User: How does a small binder grip a helical surface that mixes greasy methionines and leucines with tyrosines and charged groups? The target is a bacterial NifU family protein: MAETVTSNGPAAGAGTPATEVGTPATGAGTRERVEAVLEMIRPYVQADGGDIELVDIVEDIVQIRLAGACVGCMYSMMTLQAGIERMLKEQVPEIKAVEAIPF

The starting design is a 79-residue minibinder: PPPPAGESAAARDARFRRLIEEFREDRAELRRRFREVRRRGDSPEERAELAELRAALRANRLLIKILIHMWRRLRAARQ

This is the structural model for those sequences.
């Protein structure tokens, strides 16, 4: 059971639960919400032989790194980038774009 | 009427459904392009283009799987 993470300074519980899947609670920052979405995506990319990492968020542009079999093909990388961007904007509306950066 | 306790859920379901439809339309266009290039011949240029289209179709299929999984997770979490 995931608890709402509305921690008030002294916090009722010691420590935070290790893993929380799904949409972060209200009050979570943009980065945390982006990371949560990418965590849902990563297992599928990994199962396909690749990986995805969050590099940074600069002026609401999410910078990711894609690795694996899909990266060597321009159309495949553009398709993934555009799709991930659409998914992120649905969950984190303040994001302006997603950029894939080279190694 | 305005969405009650399931308000975000109903709007979210509609958005996911629309996204899935958009990705499926993209898939249909990629498949049409694939068939068209294949019919044109099998020169090295056409083989390279088919490989690009196959990779794009694979990426599209992956995105649809992810979107469905994300949708199922969010529906299950609606407390």
């Amino acid at each position: 059971m995931a608890e709402t993470v509305t921690s008030n300074g002294p916090a009722a519980g010691a420590g935070t639960p290790a893993t929380e899947v799904g949409t972060p609670a209200t009050g979570a920052g943009t980065r945390e919400r982006v990371e949560a979405v990418l965590e849902m995506i990563r297992p599928y990319v990994q199962a396909d032989g690749g990986d995805i990492e969050l590099v940074d968020i600069v002026e609401d542009i999410v910078q990711i790194r894609l690795a694996g079999a899909c990266v060597g093909c321009m159309y495949s990388m553009m398709t993934l980038q555009a799709g991930i961007e659409r998914m992120l904007k649905e969950q984190v509306p303040e994001i302006k774009a997603v950029e894939a950066i080279p190694f | 009427p305005p969405p009650p306790a399931g308000e975000s859920a109903a709007a979210r379901d509609a958005r996911f459904r629309r996204l899935i439809e958009e990705f499926r339309e993209d898939r249909a266009e990629l498949r049409r392009r694939f068939r068209e290039v294949r019919r044109r011949g099998d020169s090295p240029e056409e083989r390279a283009e088919l490989a690009e289209l196959r990779a794009a179709l694979r990426a599209n299929r992956l995105l649809i799987k992810i979107l469905i999984h994300m949708w199922r997770r969010l529906r299950a979490a609606r407390q």

Reply: It has to cover the nonpolar patches while leaving polar groups with water or a partner. The binder's second helix lies across target Y44, L80 and M87, while its first pairs charges with target R86 and E90. Every structure and outcome here is computed, and none rests on a binding measurement.

User: What does L62->R do, in the binder's second helix?

Reply: It is predicted to weaken binding. L62 rests against target Y44, V45 and D48. Arginine forms a salt bridge with D48 but leaves the other two, so the new charge pair apparently cannot repay the lost nonpolar contact. The starting design remains the parent sequence.

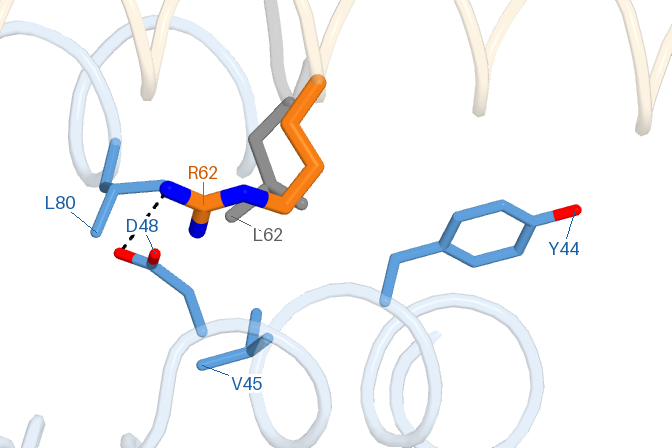
L62->R beside target Y44, V45, D48 and L80, with the old side chain gray, the new one orange and target residues blue. In every panel, a dashed line is a polar contact in that particular model; a bond that most other predictions lack is treated as absent in the text.

User: What about F23->P + L62->I + L63->G?

Reply: This mutant is far less likely to bind, by the model, and is dropped. First-helix F23 normally covers target G83, while L62 and L63 span a patch from target Y44 to M87. No reliable bound arrangement emerges. Proline and glycine both tend to destabilize helices, and glycine removes a large side chain, but the three effects cannot be separated.

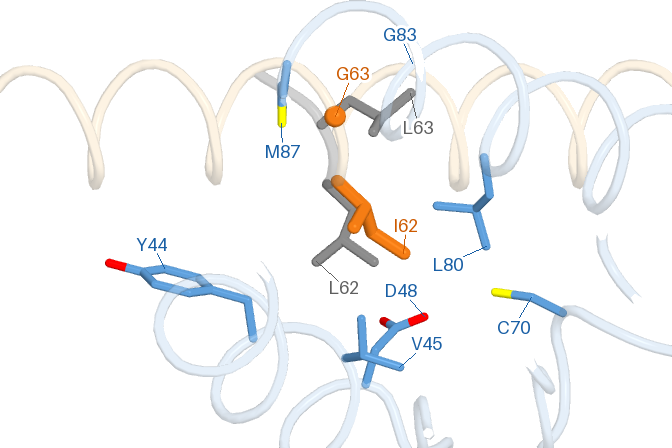
L62->I + L63->G laid onto the parent's pose, near target Y44, V45, L80 and M87.

User: And F16->M + L63->N?

Reply: The pair is predicted to improve binding and enters the parent sequence. In the first helix, F16 only grazes target Q91, whereas methionine lies against target E90. L63 contacts target T79, L80, G83 and M87; asparagine keeps M87 and hydrogen-bonds to the T79 backbone. Binder H69 also gains contact with target M40. A short amide with a partner may suit this spot, though either substitution could supply the gain.

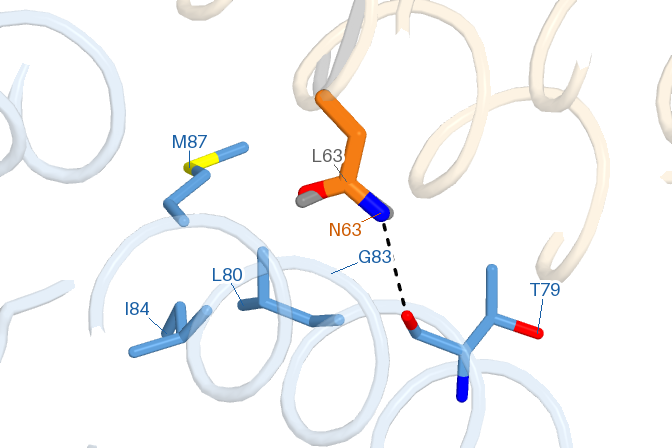
L63->N among target T79, L80, G83, I84 and M87.

User: What happens with A55->G, in the second helix?

Reply: Binding is predicted to strengthen, so G55 is kept. Alanine sits against target C73, while glycine only brushes C73 and S76. Meanwhile, binder R58 gains a hydrogen bond to the backbone of target D48. Removing the methyl group may let the helix settle more favorably, outweighing glycine's usual cost to helix stability.

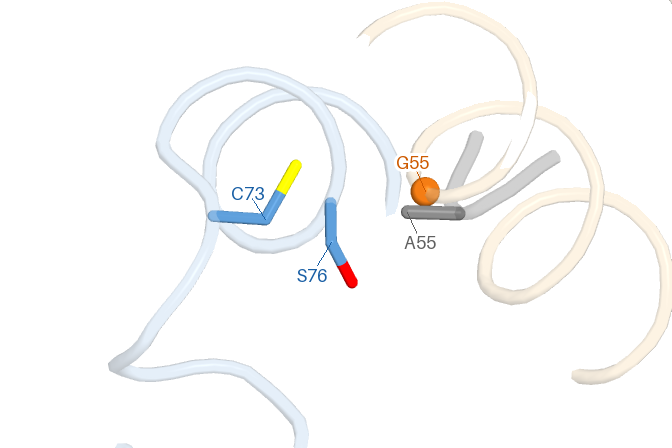
A55->G beside target C73 and S76.

User: How does L19->H + A56->Y + N63->F fare?

Reply: It is predicted to impair binding severely, and the parent stands. First-helix L19 lies along target R86, second-helix A56 meets target Y75, and N63 bonds to the target backbone. The mutant has no dependable placement. Phenylalanine cannot make that hydrogen bond, and three new rings may crowd the interface, but no single culprit is established.

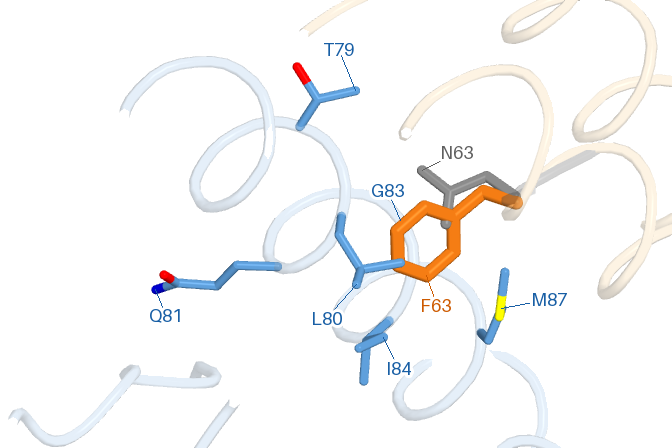
N63->F laid onto the parent's pose, near target T79, L80, G83 and M87.

User: What does A59->G do?

Reply: Predicted binding is essentially unchanged, and A59 stays. Its methyl group, on the second helix, nestles against target S76, T79 and L80, which glycine scarcely reaches. The binder shifts: R58 picks up target S76, while A56 loses target Y75 and L62 loses target V45. The rearrangement seems to offset the losses.

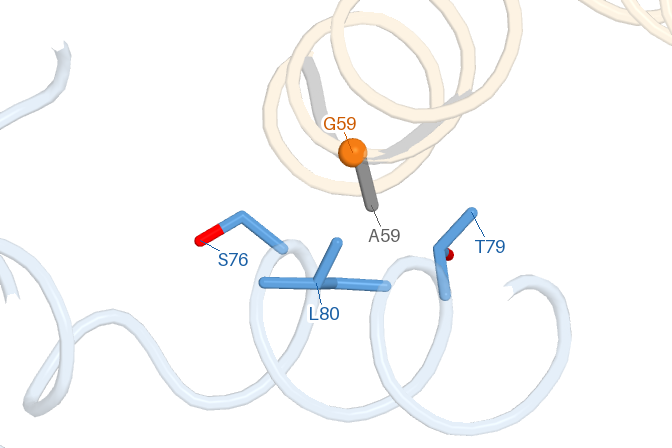
A59->G near target S76, T79 and L80, with the parent laid onto the new pose.

User: And L19->Y + E22->Y + I66->T?

Reply: By the model, this mutant is much less likely to bind, so it is set aside. L19 and E22 engage target R86 from the first helix, E22 through a salt bridge. Second-helix I66 fits among target I41, Y44 and M87. No convincing complex is found. Removing the charge and putting a smaller, polar residue in a greasy site could both contribute.

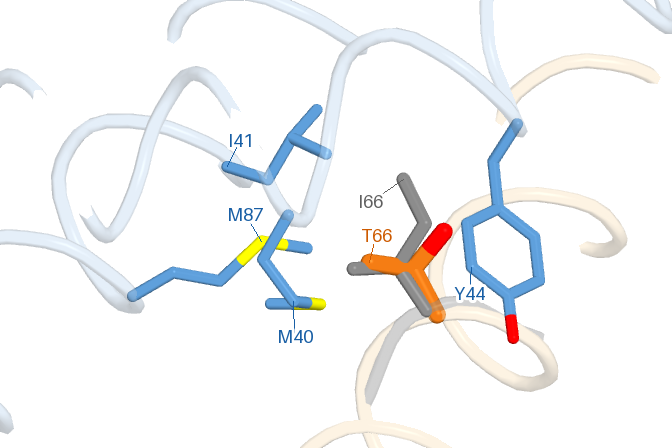
I66->T laid onto the parent's pose, among target M40, I41, Y44 and M87.

User: What about R12->Y + E52->L + A56->Y?

Reply: These are predicted to weaken binding greatly and are not kept. First-helix position 12 trades a faint touch on target E90 for one on Q91. Second-helix positions 52 and 56 contact target Y75 both before and after. Target E90 loses binder M16 and gains L19. Such modest changes do not explain so large a drop.

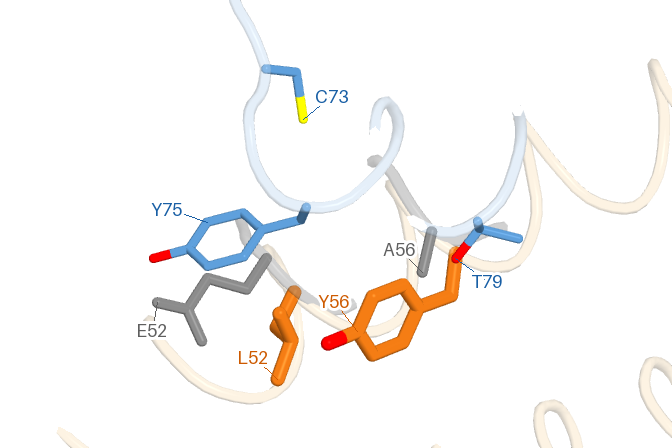
E52->L + A56->Y near target C73, Y75 and T79.

User: How about F23->V + A51->E + N63->S?

Reply: Binding is predicted to be sharply impaired, so the parent holds. F23 covers target G83 and R86, but valine reaches only R86. Second-helix A51 skims target C73, and glutamate finds no lasting partner. Serine loses N63's bond to the target T79 backbone and hardly meets L80 or M87. Binder E22 also loses its salt bridge to R86. Shortening two central side chains plausibly loosens the fit, though neither is tested alone.

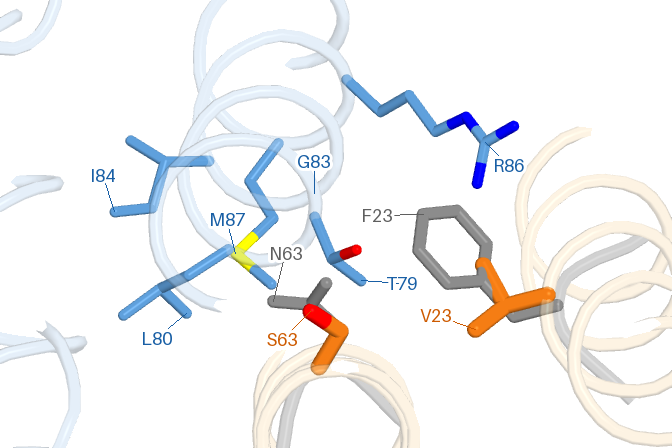
N63->S + F23->V near target T79, G83, R86 and M87.

User: What does E52->W do by itself?

Reply: It makes the design less likely to bind, by the model, and E52 stays. Glutamate lies against target Y75, yet the larger tryptophan makes only glancing contact. The binder moves, and its A56 loses Y75 too. The rigid double ring probably fits this end of the interface poorly.

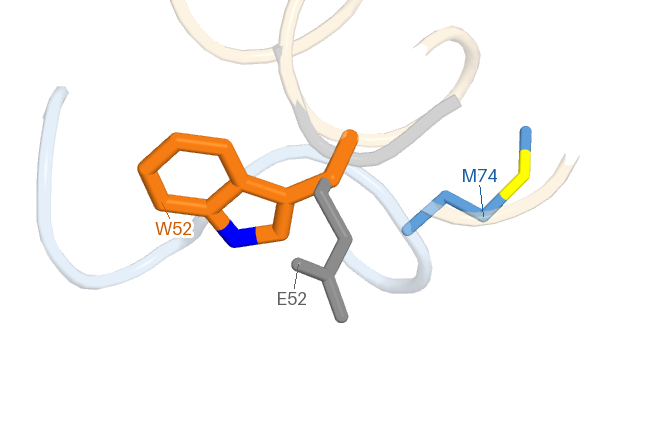
E52->W near target M74, with the parent laid onto the new pose.

User: And E52->M + M70->I?

Reply: Together they are predicted to weaken binding and are discarded. Methionine at 52 preserves contact with target Y75 but gives up the polar tip. Late in the second helix, M70 spans target M40, M87 and Q91, while the shorter, branched isoleucine retains only M40. This mutant alone cannot tell which change matters.

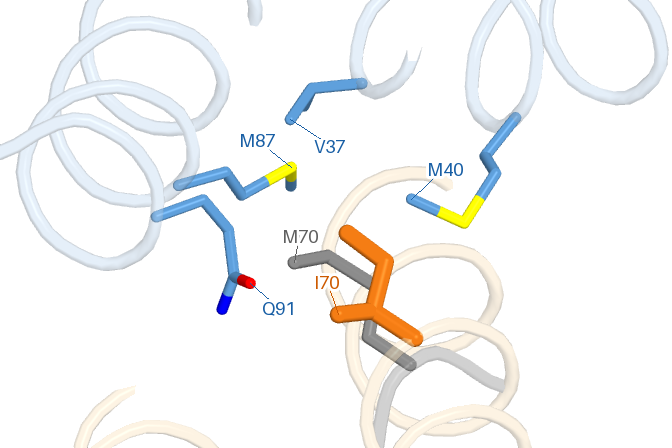
M70->I near target V37, M40, M87 and Q91.

User: What about E22->D + A59->G + M70->I?

Reply: Predicted binding stays about level, and the parent is retained. Aspartate preserves the salt bridge to target R86, glycine again loosens contact with S76, T79 and L80, and isoleucine again holds only M40. Binder A56, L62 and H69 also lose contacts. Since I70 is tolerated here, the previous setback more probably involves M52.

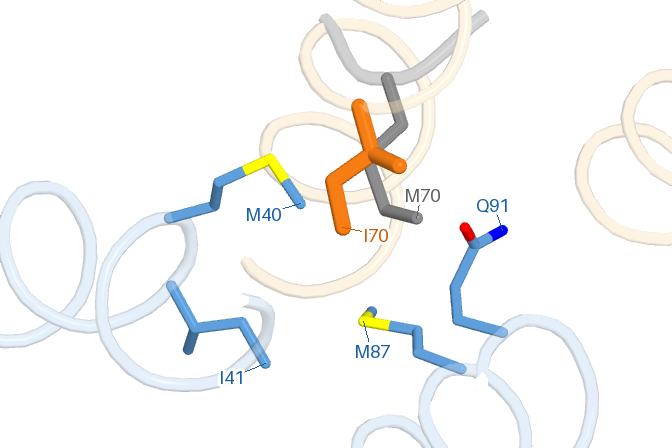
M70->I beside target M40, I41, M87 and Q91.

User: What happens with P3->A + D26->E + L67->A?

Reply: The combination is predicted to strengthen binding and becomes the parent sequence. Position 3, in a loop, stays clear of the target. First-helix D26 has no steady partner, but the longer glutamate forms a salt bridge with target R86. Second-helix L67 contacts target M87, which alanine nearly vacates; binder L19 and F23 now reach it. Binder R33 also hydrogen-bonds to target Y75. Added charge pairing and room around M87 may both help, but neither is isolated.

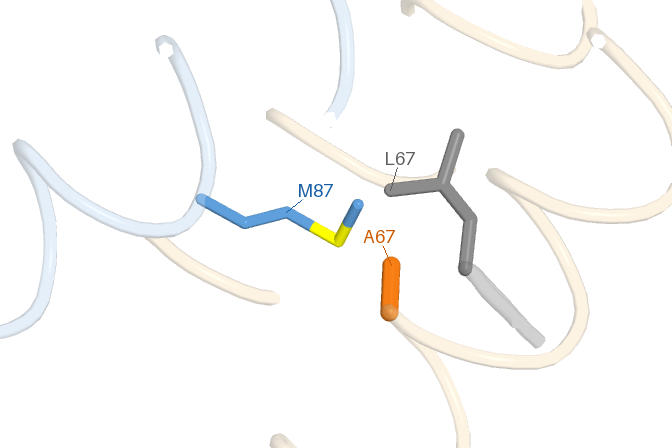
L67->A beside target M87.

User: And E52->Q + M70->I?

Reply: No real change in binding is predicted, so neither is adopted. In this parent, E52 contacts target C73 and Y75 and hydrogen-bonds to the Y75 backbone. Glutamine does the same, and isoleucine this time keeps target M40, M87 and Q91, although binder L30 and R33 lose Y75. Position 52 appears to favor a polar tip without requiring a charge.

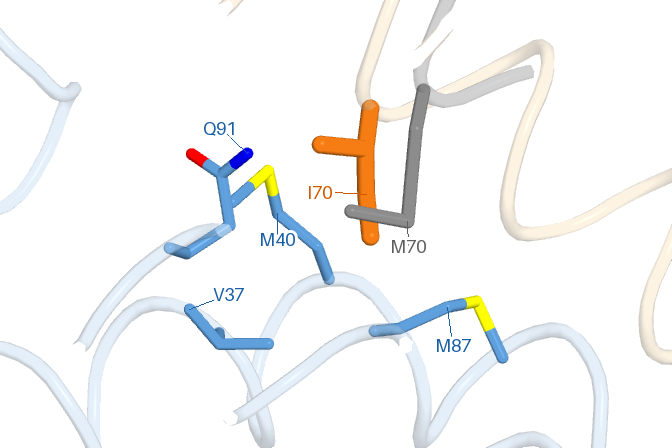
M70->I among target V37, M40, M87 and Q91.

User: What does L19->M + E26->A do?

Reply: The mutant is about as likely to bind, by the model, and the parent stays. Methionine keeps L19's contacts with target R86 and M87 and adds E90, while alanine gives up the R86 salt bridge. Binder G55 gains a backbone hydrogen bond to target S76, and F23 loses M87. Either these changes balance or the E26 bridge contributes little.

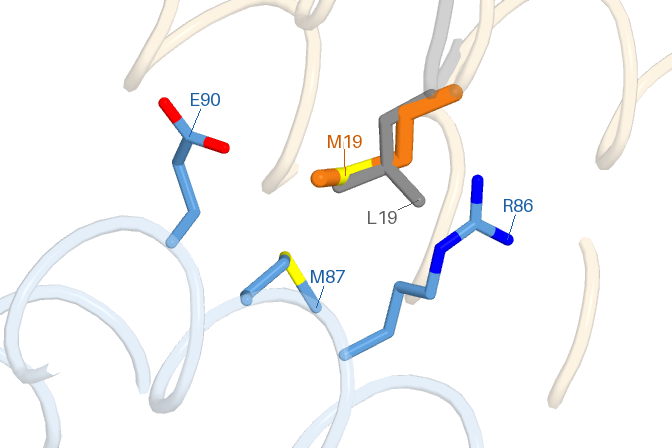
L19->M beside target R86, M87 and E90.

User: How does R15->L + A51->D + A56->S fare?

Reply: It is predicted to impair binding and is not carried forward. First-helix R15 forms a salt bridge with target E90; leucine keeps the contact without the charge. Position 51 still just skims target C73. Serine exchanges A56's contact with target Y75 for a hydrogen bond to T79, while binder L30 and R33 lose Y75 and E52 loses C73. The lost bridge and thinner cover of Y75 are both plausible causes.

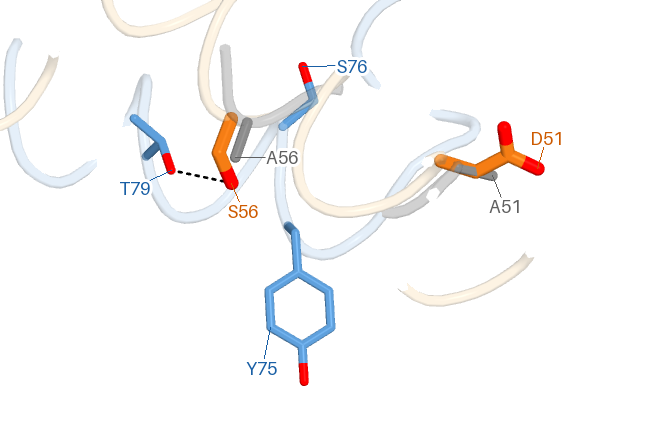
A56->S + A51->D near target Y75, S76 and T79.

User: Which design comes out best overall?

Reply: The one carrying P3->A + F16->M + D26->E + A55->G + L63->N + L67->A. It is far more likely to bind than the starting design, by the model, and its interface is predicted with confidence. Its sequence is: PPAPAGESAAARDARMRRLIEEFREERAELRRRFREVRRRGDSPEERAELAELRGALRANRLNIKIAIHMWRRLRAARQ

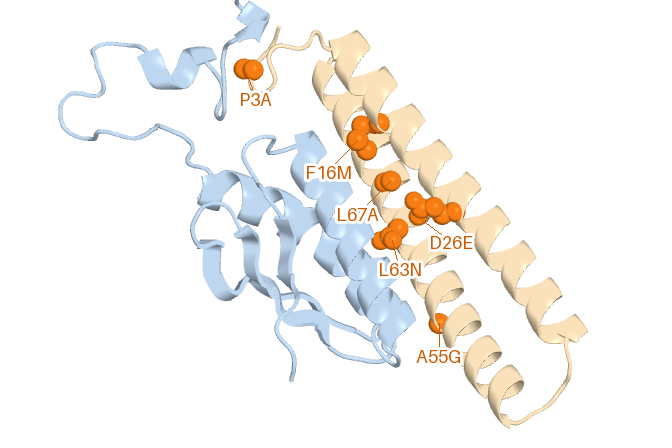
The final complex, with the target pale blue, the binder pale orange and side chains that differ from the start as orange spheres.

User: What does this target want from a binder?

Reply: The predictions favor nonpolar side chains at binder positions 62 and 66, against target I41, Y44, V45 and L80, with methionine or isoleucine at 70 against M40. They favor F23 over target G83 and M87, and N63 bonded to the T79 backbone. Small residues suit 55, 59 and 67, and alanine suits 56. Position 52 does best with glutamate or glutamine beside target Y75. Around this core, the favored design pairs binder R15 with target E90, an acid at 22 with R86, and R58 with D48.

The predictions disfavor arginine at 62 and tryptophan at 52. Less certainly, because those substitutions come in groups, they argue against bulky rings at 19, 56 and 63, shrinking 23, 63 or 66, and proline within the first helix.